User: What surface of the FAD assembly factor SdhE does this nanobody cover?

Target: MIVETSEARLKRMRMRSWRRGTKEMDLILGPWADEMLASLDEATLTLYDALLEENDQDLYLWVSGALPCPEVYAELLTTIAHFARSRHLNVRA

Starting nanobody: QLQLVESGGGLVQAGGSMRLSCAASRNVIDITMGWHRQAPGKQRELVAKIFGKITGYADSVKGRFTISRDNTKNTVYLQMNSLKVEDTAVYYCAAKDSDLERTYWGQGTQVTVSS

In silico complex, binder last:
């Protein structure tokens, strides 16, 4: 069993944030990860790691507000969407 | 232009507490706010940051420091508890406008923790 270091975990999560299946999702998650990822507490980091395993179609529909997201992600995705809007991306609340 | 003014620094004994304030000259609801510090002979390092309701901390201060904000006063706070001598530094308020990729800095406030 290989134990993932904190540094390796952050690098993997940043890579996963930028390498989505669509440019829209790259631009929503990538800048968020660059800004916040290294400073998140363990609970939020674990939650974001779980979010990264969701598919891009679901993520986009949740972030845009077209469909309600799972309650566990609500605050995190609301904040990510707010961050994307502050960068003038076309993301509905 | 965005101006940041820190206050609340000073001398405190180890184990003590101190609250720093950072007043912004305009609305910062869409801006990542944070605190950095620079100890003598060291590089400036992140202490805490906040965007929306999500906060982040350097490992060295987790559990001891709490960042918060009051958007109605355009003010960000840093509550520092269980202070250690190694927390001695100049503390700077920072505001990062991700759209312009520009960071605004306050002039800093000295925090000195004596043993």
């Amino acid at each position: 069993m290989i134990v993932e270091t904190s540094e390796a975990r952050l690098k993997r999560m940043r890579m996963r944030s930028w390498r989505r299946g669509t440019k829209e999702m790259d631009l929503i998650l990538g800048p968020w990860a660059d800004e916040m990822l290294a400073s998140l507490d363990e609970a939020t980091l674990t939650l974001y790691d779980a979010l990264l395993e969701e598919n891009d179609q679901d993520l986009y529909l949740w972030v845009s507000g077209a469909l309600p997201c799972p309650e566990v992600y609500a605050e995190l995705l609301t904040t990510i969407a707010h961050f994307a809007r502050s960068r003038h991306l076309n993301v509905r609340a | 232009q965005l101006q940041l003014v820190e206050s609340g620094g000073g001398l405190v004994q180890a184990g003590g507490s101190m609250r720093l304030s950072c007043a912004a000259s305009r609305n910062v609801i869409d801006i990542t706010m944070g605190w950095h510090r620079q100890a003598p002979g060291k590089q400036r390092e992140l202490v805490a940051k906040i965007f929306g309701k999500i906060t982040g901390y350097a490992d060295s201060v987790k559990g001891r420091f709490t960042i918060s904000r009051d958007n109605t006063k355009n003010t960000v706070y840093l509550q520092m508890n269980s202070l250690k001598v190694e927390d001695t530094a100049v503390y700077y308020c920072a505001a990062k406008d991700s759209d312009l990729e520009r960071t605004y800095w306050g002039q800093g406030t000295q925090v000195t923790v004596s043993s």

Advisor: It covers a mostly helical patch, with target W32, E35, M36 and S39 on one side and E75, T79, H82, F83, S86 and R87 on the other. The binder's CDR2 spans both sides, with CDR1 and CDR3 adding contacts. Numbering runs sequentially along each chain, without an antibody scheme. All structures and outcomes here are computed predictions, untested by experiment.

User: Binder F51, in CDR2, rests against target T79, H82, F83 and S86. What does F to Y at position 51 do?

Advisor: It is predicted to impair binding. The mutant has no reliable pose, but the added hydroxyl may be hard to accommodate against this helix.

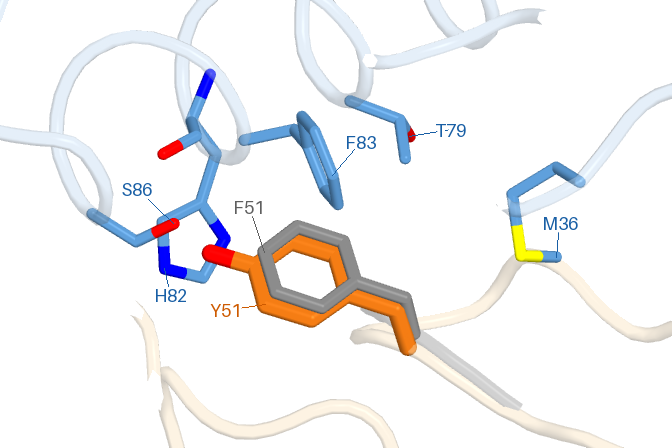
F to Y at position 51, overlaid on the earlier pose near T79, H82 and F83, with the old side chain gray, the new one orange and target residues blue. Each close-up shows one of several predicted models, with close polar atoms joined by dashes; the text counts only contacts that most of the models share.

User: What about F to L at position 51 with D to A at position 99? Binder D99, in CDR3, touches and hydrogen-bonds to target H88.

Advisor: The pair ranks lower than the start, and its placement is uncertain. An aromatic ring and a hydrogen-bonding group go together, so neither loss can be singled out.

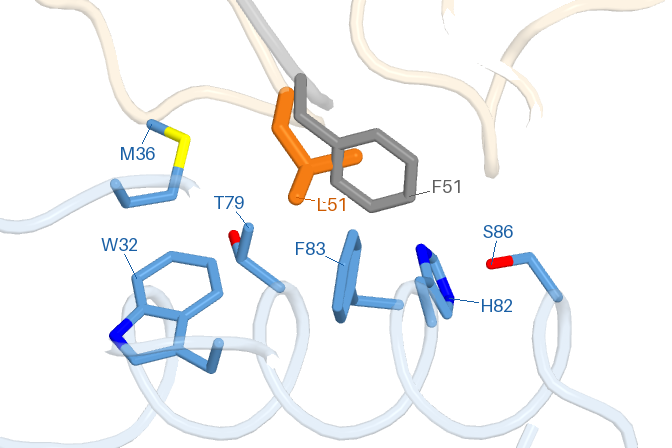
F to L at position 51, with target W32, T79, H82 and F83.

User: And F to M at position 51 with Y to N at position 57? Binder Y57, in CDR2, shares a backbone hydrogen bond with target S39.

Advisor: This mutant underperforms the start in silico and has no dependable pose. Flexible methionine may replace a flat ring poorly, though the other swap could also contribute.

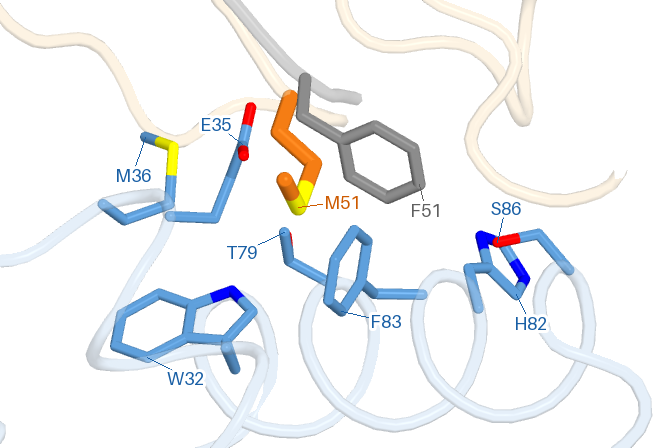
F to M at position 51, with target M36, T79, H82 and F83.

User: Binder G56, in CDR2, only grazes target S39 and L40. How does G to L at position 56 fare?

Advisor: It is a poorer predicted binder than the start. Its contacts are unresolved, but leucine may crowd the site or restrict a backbone shape that glycine allows.

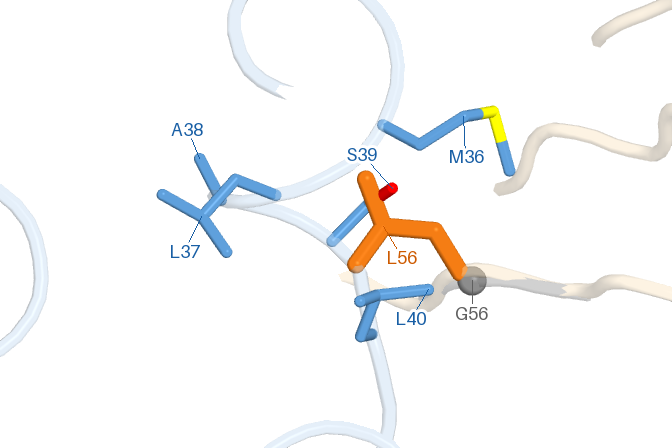
G to L at position 56, overlaid on the earlier pose near target S39 and L40.

User: Binder I29, in CDR1, brushes target H82. What about I to D at position 29?

Advisor: It ranks about level with the start and is not kept. Aspartate also just brushes H82, suggesting that this side chain contributes little here.

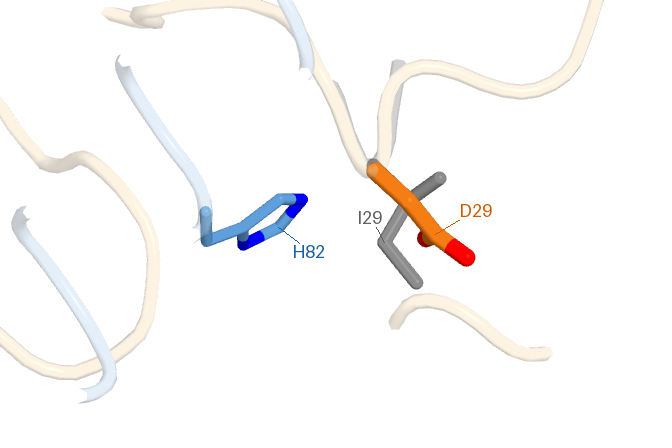
I to D at position 29, beside target H82.

User: What does F to L at position 51 do alone, replacing the ring that lies against target T79, H82, F83 and S86?

Advisor: It ranks lower than the start, with no trustworthy pose. Leucine is still hydrophobic, so the ring's size and flat shape probably matter.

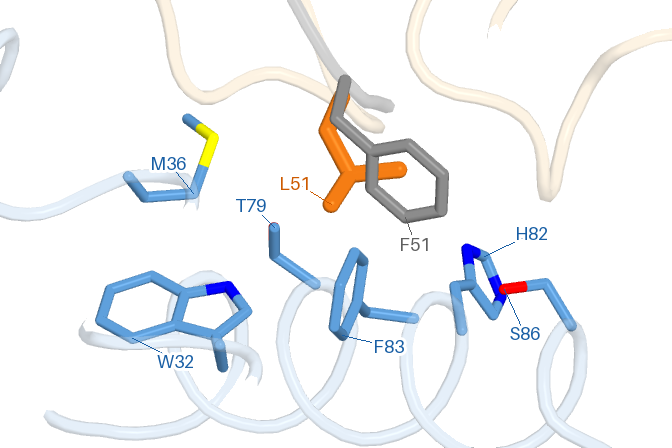
F to L at position 51, with target T79, H82, F83 and S86.

User: Suppose that ring and the binder's contact with target H88 both change, through F to D at position 51 and D to S at position 99?

Advisor: Together they are predicted to impair binding, and the mutant cannot be placed reliably. A charge facing target F83 is a plausible cost, though the swaps are not separated.

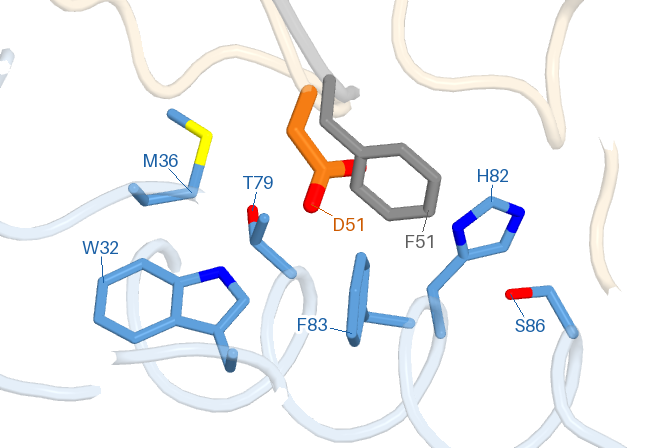
F to D at position 51, with target T79, H82 and F83.

User: How about G to S at position 56, beside target S39 and L40, with D to G at position 99, which removes the side chain bonded to target H88?

Advisor: This mutant underperforms the start in silico. Its pose is uncertain, so the contacts cannot say which swap is responsible.

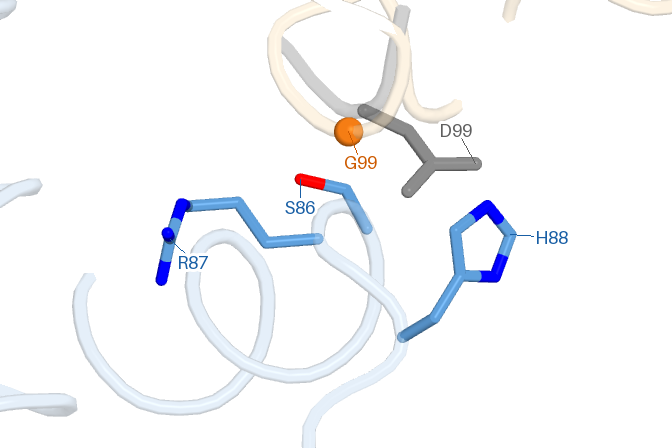
D to G at position 99, with target S86, R87 and H88.

User: Binder S98, in CDR3, leans on target R87. What about S to T at position 98, plus F to Y at position 51 against the same helix?

Advisor: It ranks below the start, without a settled pose. Tyrosine alone is already unfavorable, and threonine does not rescue it.

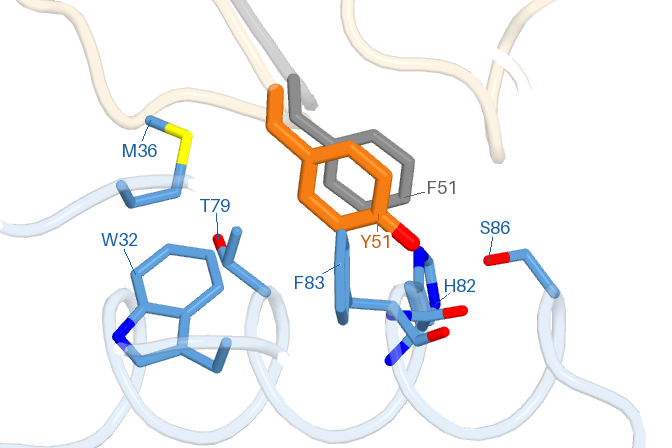
F to Y at position 51, with target T79, H82, F83 and S86.

User: Binder D30, in CDR1, hydrogen-bonds to target H82. What happens with D to H at position 30?

Advisor: The result is a poorer predicted binder than the start. No reliable pose emerges, but a compact carboxylate probably partners H82 better than a second histidine does.

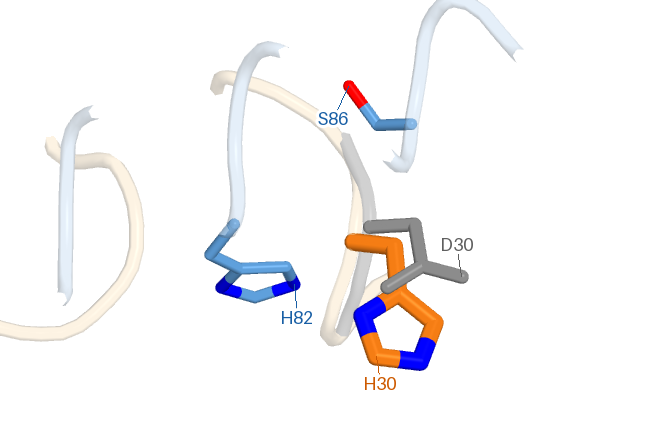
D to H at position 30, overlaid on the earlier pose near target H82 and S86.

User: And D to G at position 99 alone, removing the side chain that meets target H88?

Advisor: It ranks far higher than the start and becomes the best design so far. Binder G99 only skims target S86 and R87, so its contacts don't explain the gain. Shedding the charge or freeing the backbone may help CDR3 settle. The result also points to serine at position 56 as the liability in the earlier pair.

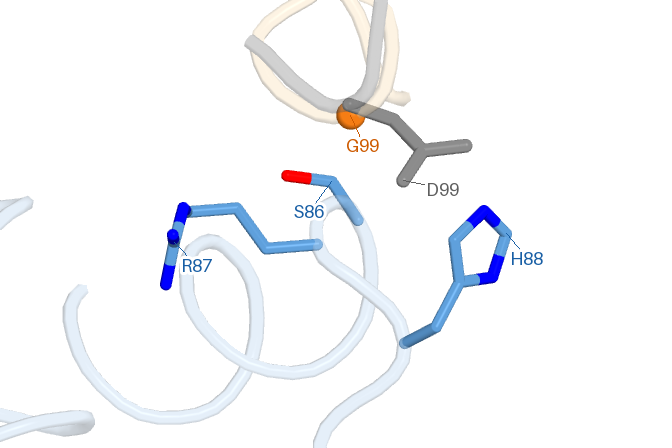
D to G at position 99, near target S86, R87 and H88.

User: Building on that, what about G to E at position 56 with Y to N at position 57? The glycine grazes target S39 and L40, and the tyrosine's backbone bonds to S39.

Advisor: The pair is predicted to impair binding severely, leaving no dependable pose. Every replacement of binder G56 so far appears in a lower-ranked mutant, which suggests a need for glycine, although asparagine may share the blame.

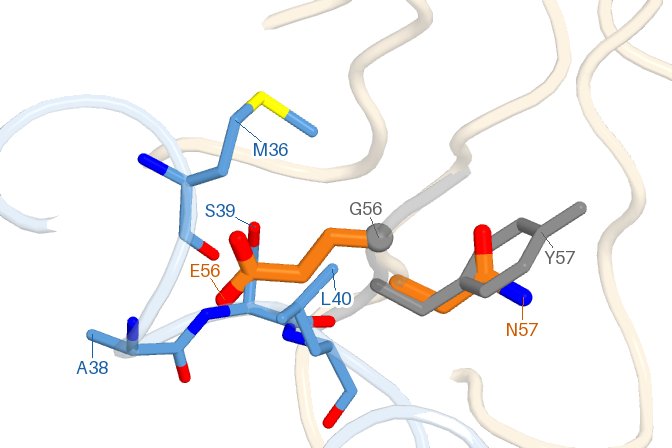
G to E at position 56 and Y to N at position 57, overlaid on the earlier pose near target S39 and L40.

User: What if only the residue bonded to target S39 changes, with Y to Q at position 57?

Advisor: Predicted binding is essentially unchanged, and the swap is not kept. Binder Q57 makes the same backbone-to-backbone bond, which presumably doesn't need the ring.

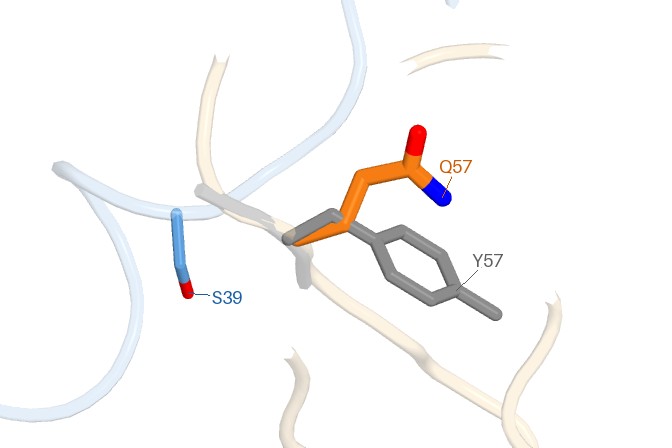
Y to Q at position 57, beside target S39.

User: In the best design so far, binder S98 touches target F83 and R87. What does S to H at position 98 do?

Advisor: It is predicted to improve binding and is carried forward with G99. Binder H98 keeps both contacts and also reaches target E35, while binder K96 stops packing against E35. The larger, polar ring probably helps by bridging the two sides of the patch.

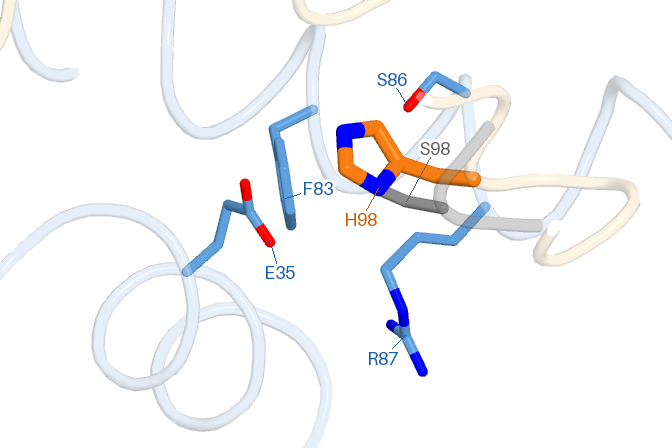
S to H at position 98, with target E35, F83 and R87.

User: Binder G99 now shares a backbone hydrogen bond with target S86, and binder F51 still meets T79, H82, F83 and S86. What about F to Y at position 51 with G to S at position 99?

Advisor: This mutant ranks far below the best design so far. Binder Y51 rests on target T79 and F83 and hydrogen-bonds to H82 and the F83 backbone, but no longer packs against S86. Binder S99 hardly reaches S86, and the backbone bond is gone. Given its earlier showing alone, tyrosine is the likelier cause, perhaps because its hydroxyl shifts the fit.

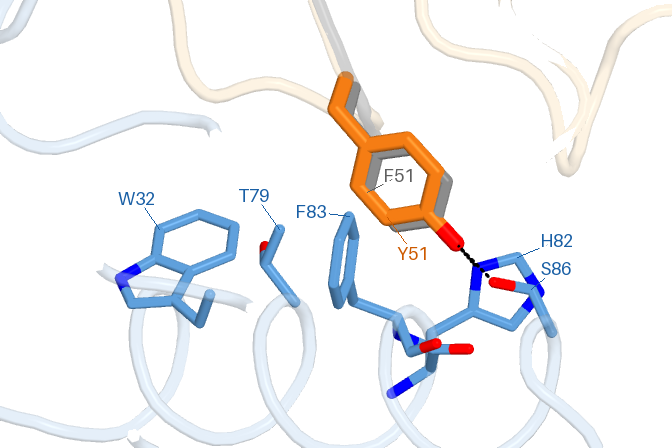
F to Y at position 51, among target T79, H82, F83 and S86.

User: Binder T55, in CDR2, lightly touches target S39 and L40. How does T to M at position 55 do?

Advisor: It performs about the same in silico, so threonine stays. Methionine makes equally faint contact, and its extra length apparently finds nothing to grip.

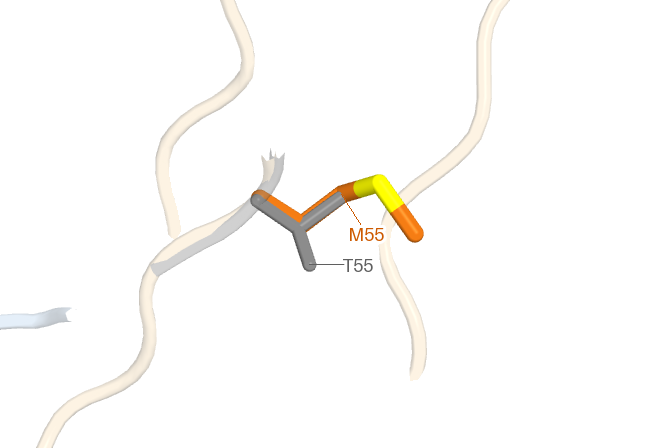
T to M at position 55, with no target residue near enough to draw.

User: What about I to F at position 31 with G to S at position 99? Binder I31, in CDR1, has no consistent target contact, while G99 has its backbone bond to target S86.

Advisor: The mutant outperforms the best design so far in silico, and both swaps are kept. Binder F31 makes no lasting contact either, and S99 retains the bond, so the contacts don't explain the gain. The loops may be better supported, but neither swap can take the credit alone.

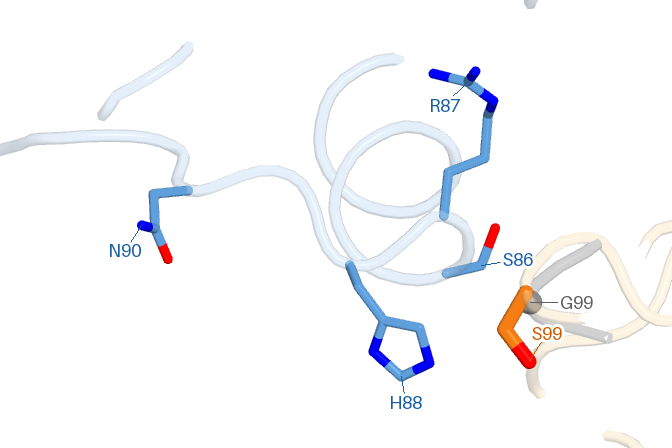
G to S at position 99, with target S86, R87 and H88.

User: Binder I29 now has a backbone hydrogen bond to target H82, and binder H98 lies against E35, F83 and R87. What do I to T at position 29 and H to Y at position 98 do?

Advisor: They give a far poorer predicted binder than the best design so far. Binder Y98 keeps those contacts and adds a hydrogen bond to target E35, but T29 merely brushes H82. Target S86 also loses its packing with binder F51 and its backbone bond with S99. The bulkier tyrosine may push the binder away from that helix, though threonine could contribute too.

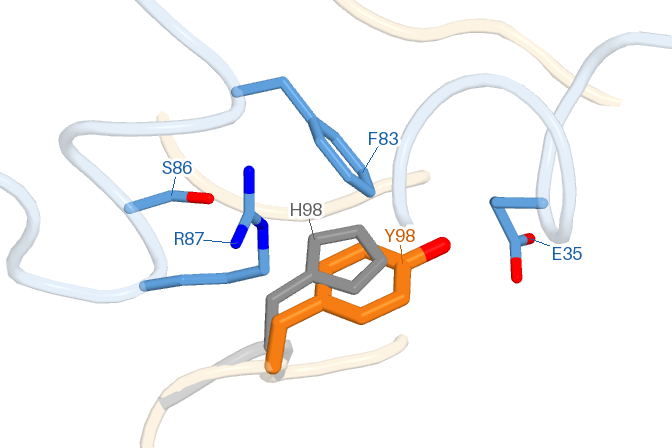
H to Y at position 98, with target E35, F83, S86 and R87.

User: Binder L100, in CDR3, has no stable target contact. What about L to I at position 100?

Advisor: The ranking hardly moves, and leucine stays. Isoleucine makes no stable contact either, as seems reasonable for a conservative swap outside the interface.

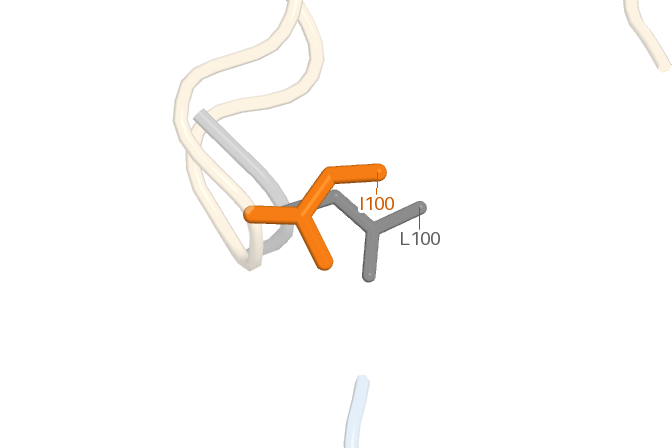
L to I at position 100, with no target residue near enough to draw.

User: Which design is best overall, and what does this target want from a binder?

Advisor: The best overall is: QLQLVESGGGLVQAGGSMRLSCAASRNVIDFTMGWHRQAPGKQRELVAKIFGKITGYADSVKGRFTISRDNTKNTVYLQMNSLKVEDTAVYYCAAKDHSLERTYWGQGTQVTVSS

Relative to the start, it carries I to F at position 31, S to H at position 98 and D to S at position 99, the last by way of glycine. It ranks far higher than the start, and its interface is predicted with confidence.

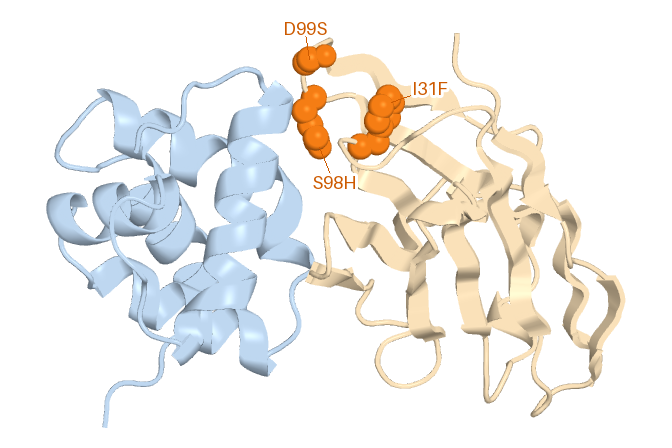
The whole final complex, with the target pale blue, the binder pale orange and side chains that differ from the start as orange spheres.

The predictions favor phenylalanine at binder position 51, lying against target T79, H82, F83 and S86, and aspartate at position 30 to hydrogen-bond with H82. In CDR3 they favor histidine at position 98, spanning target E35, F83 and R87, and a small, uncharged residue at position 99 whose backbone can pair with S86.

Binder K49 and K96 form salt bridges with target E35, binder I54 covers W32 and T79, and binder K53 rests on E75, although no mutant tests these positions. Binder positions 29 and 57 bond through their backbones and each tolerates a different side chain in an earlier design, as does position 55. Position 100 accepts a conservative swap.

The predictions argue against replacing binder F51, even with tyrosine, adding a side chain at G56, putting histidine at position 30 or keeping aspartate at position 99. They also disfavor mutants that gain hydrogen bonds elsewhere while losing their hold on target S86.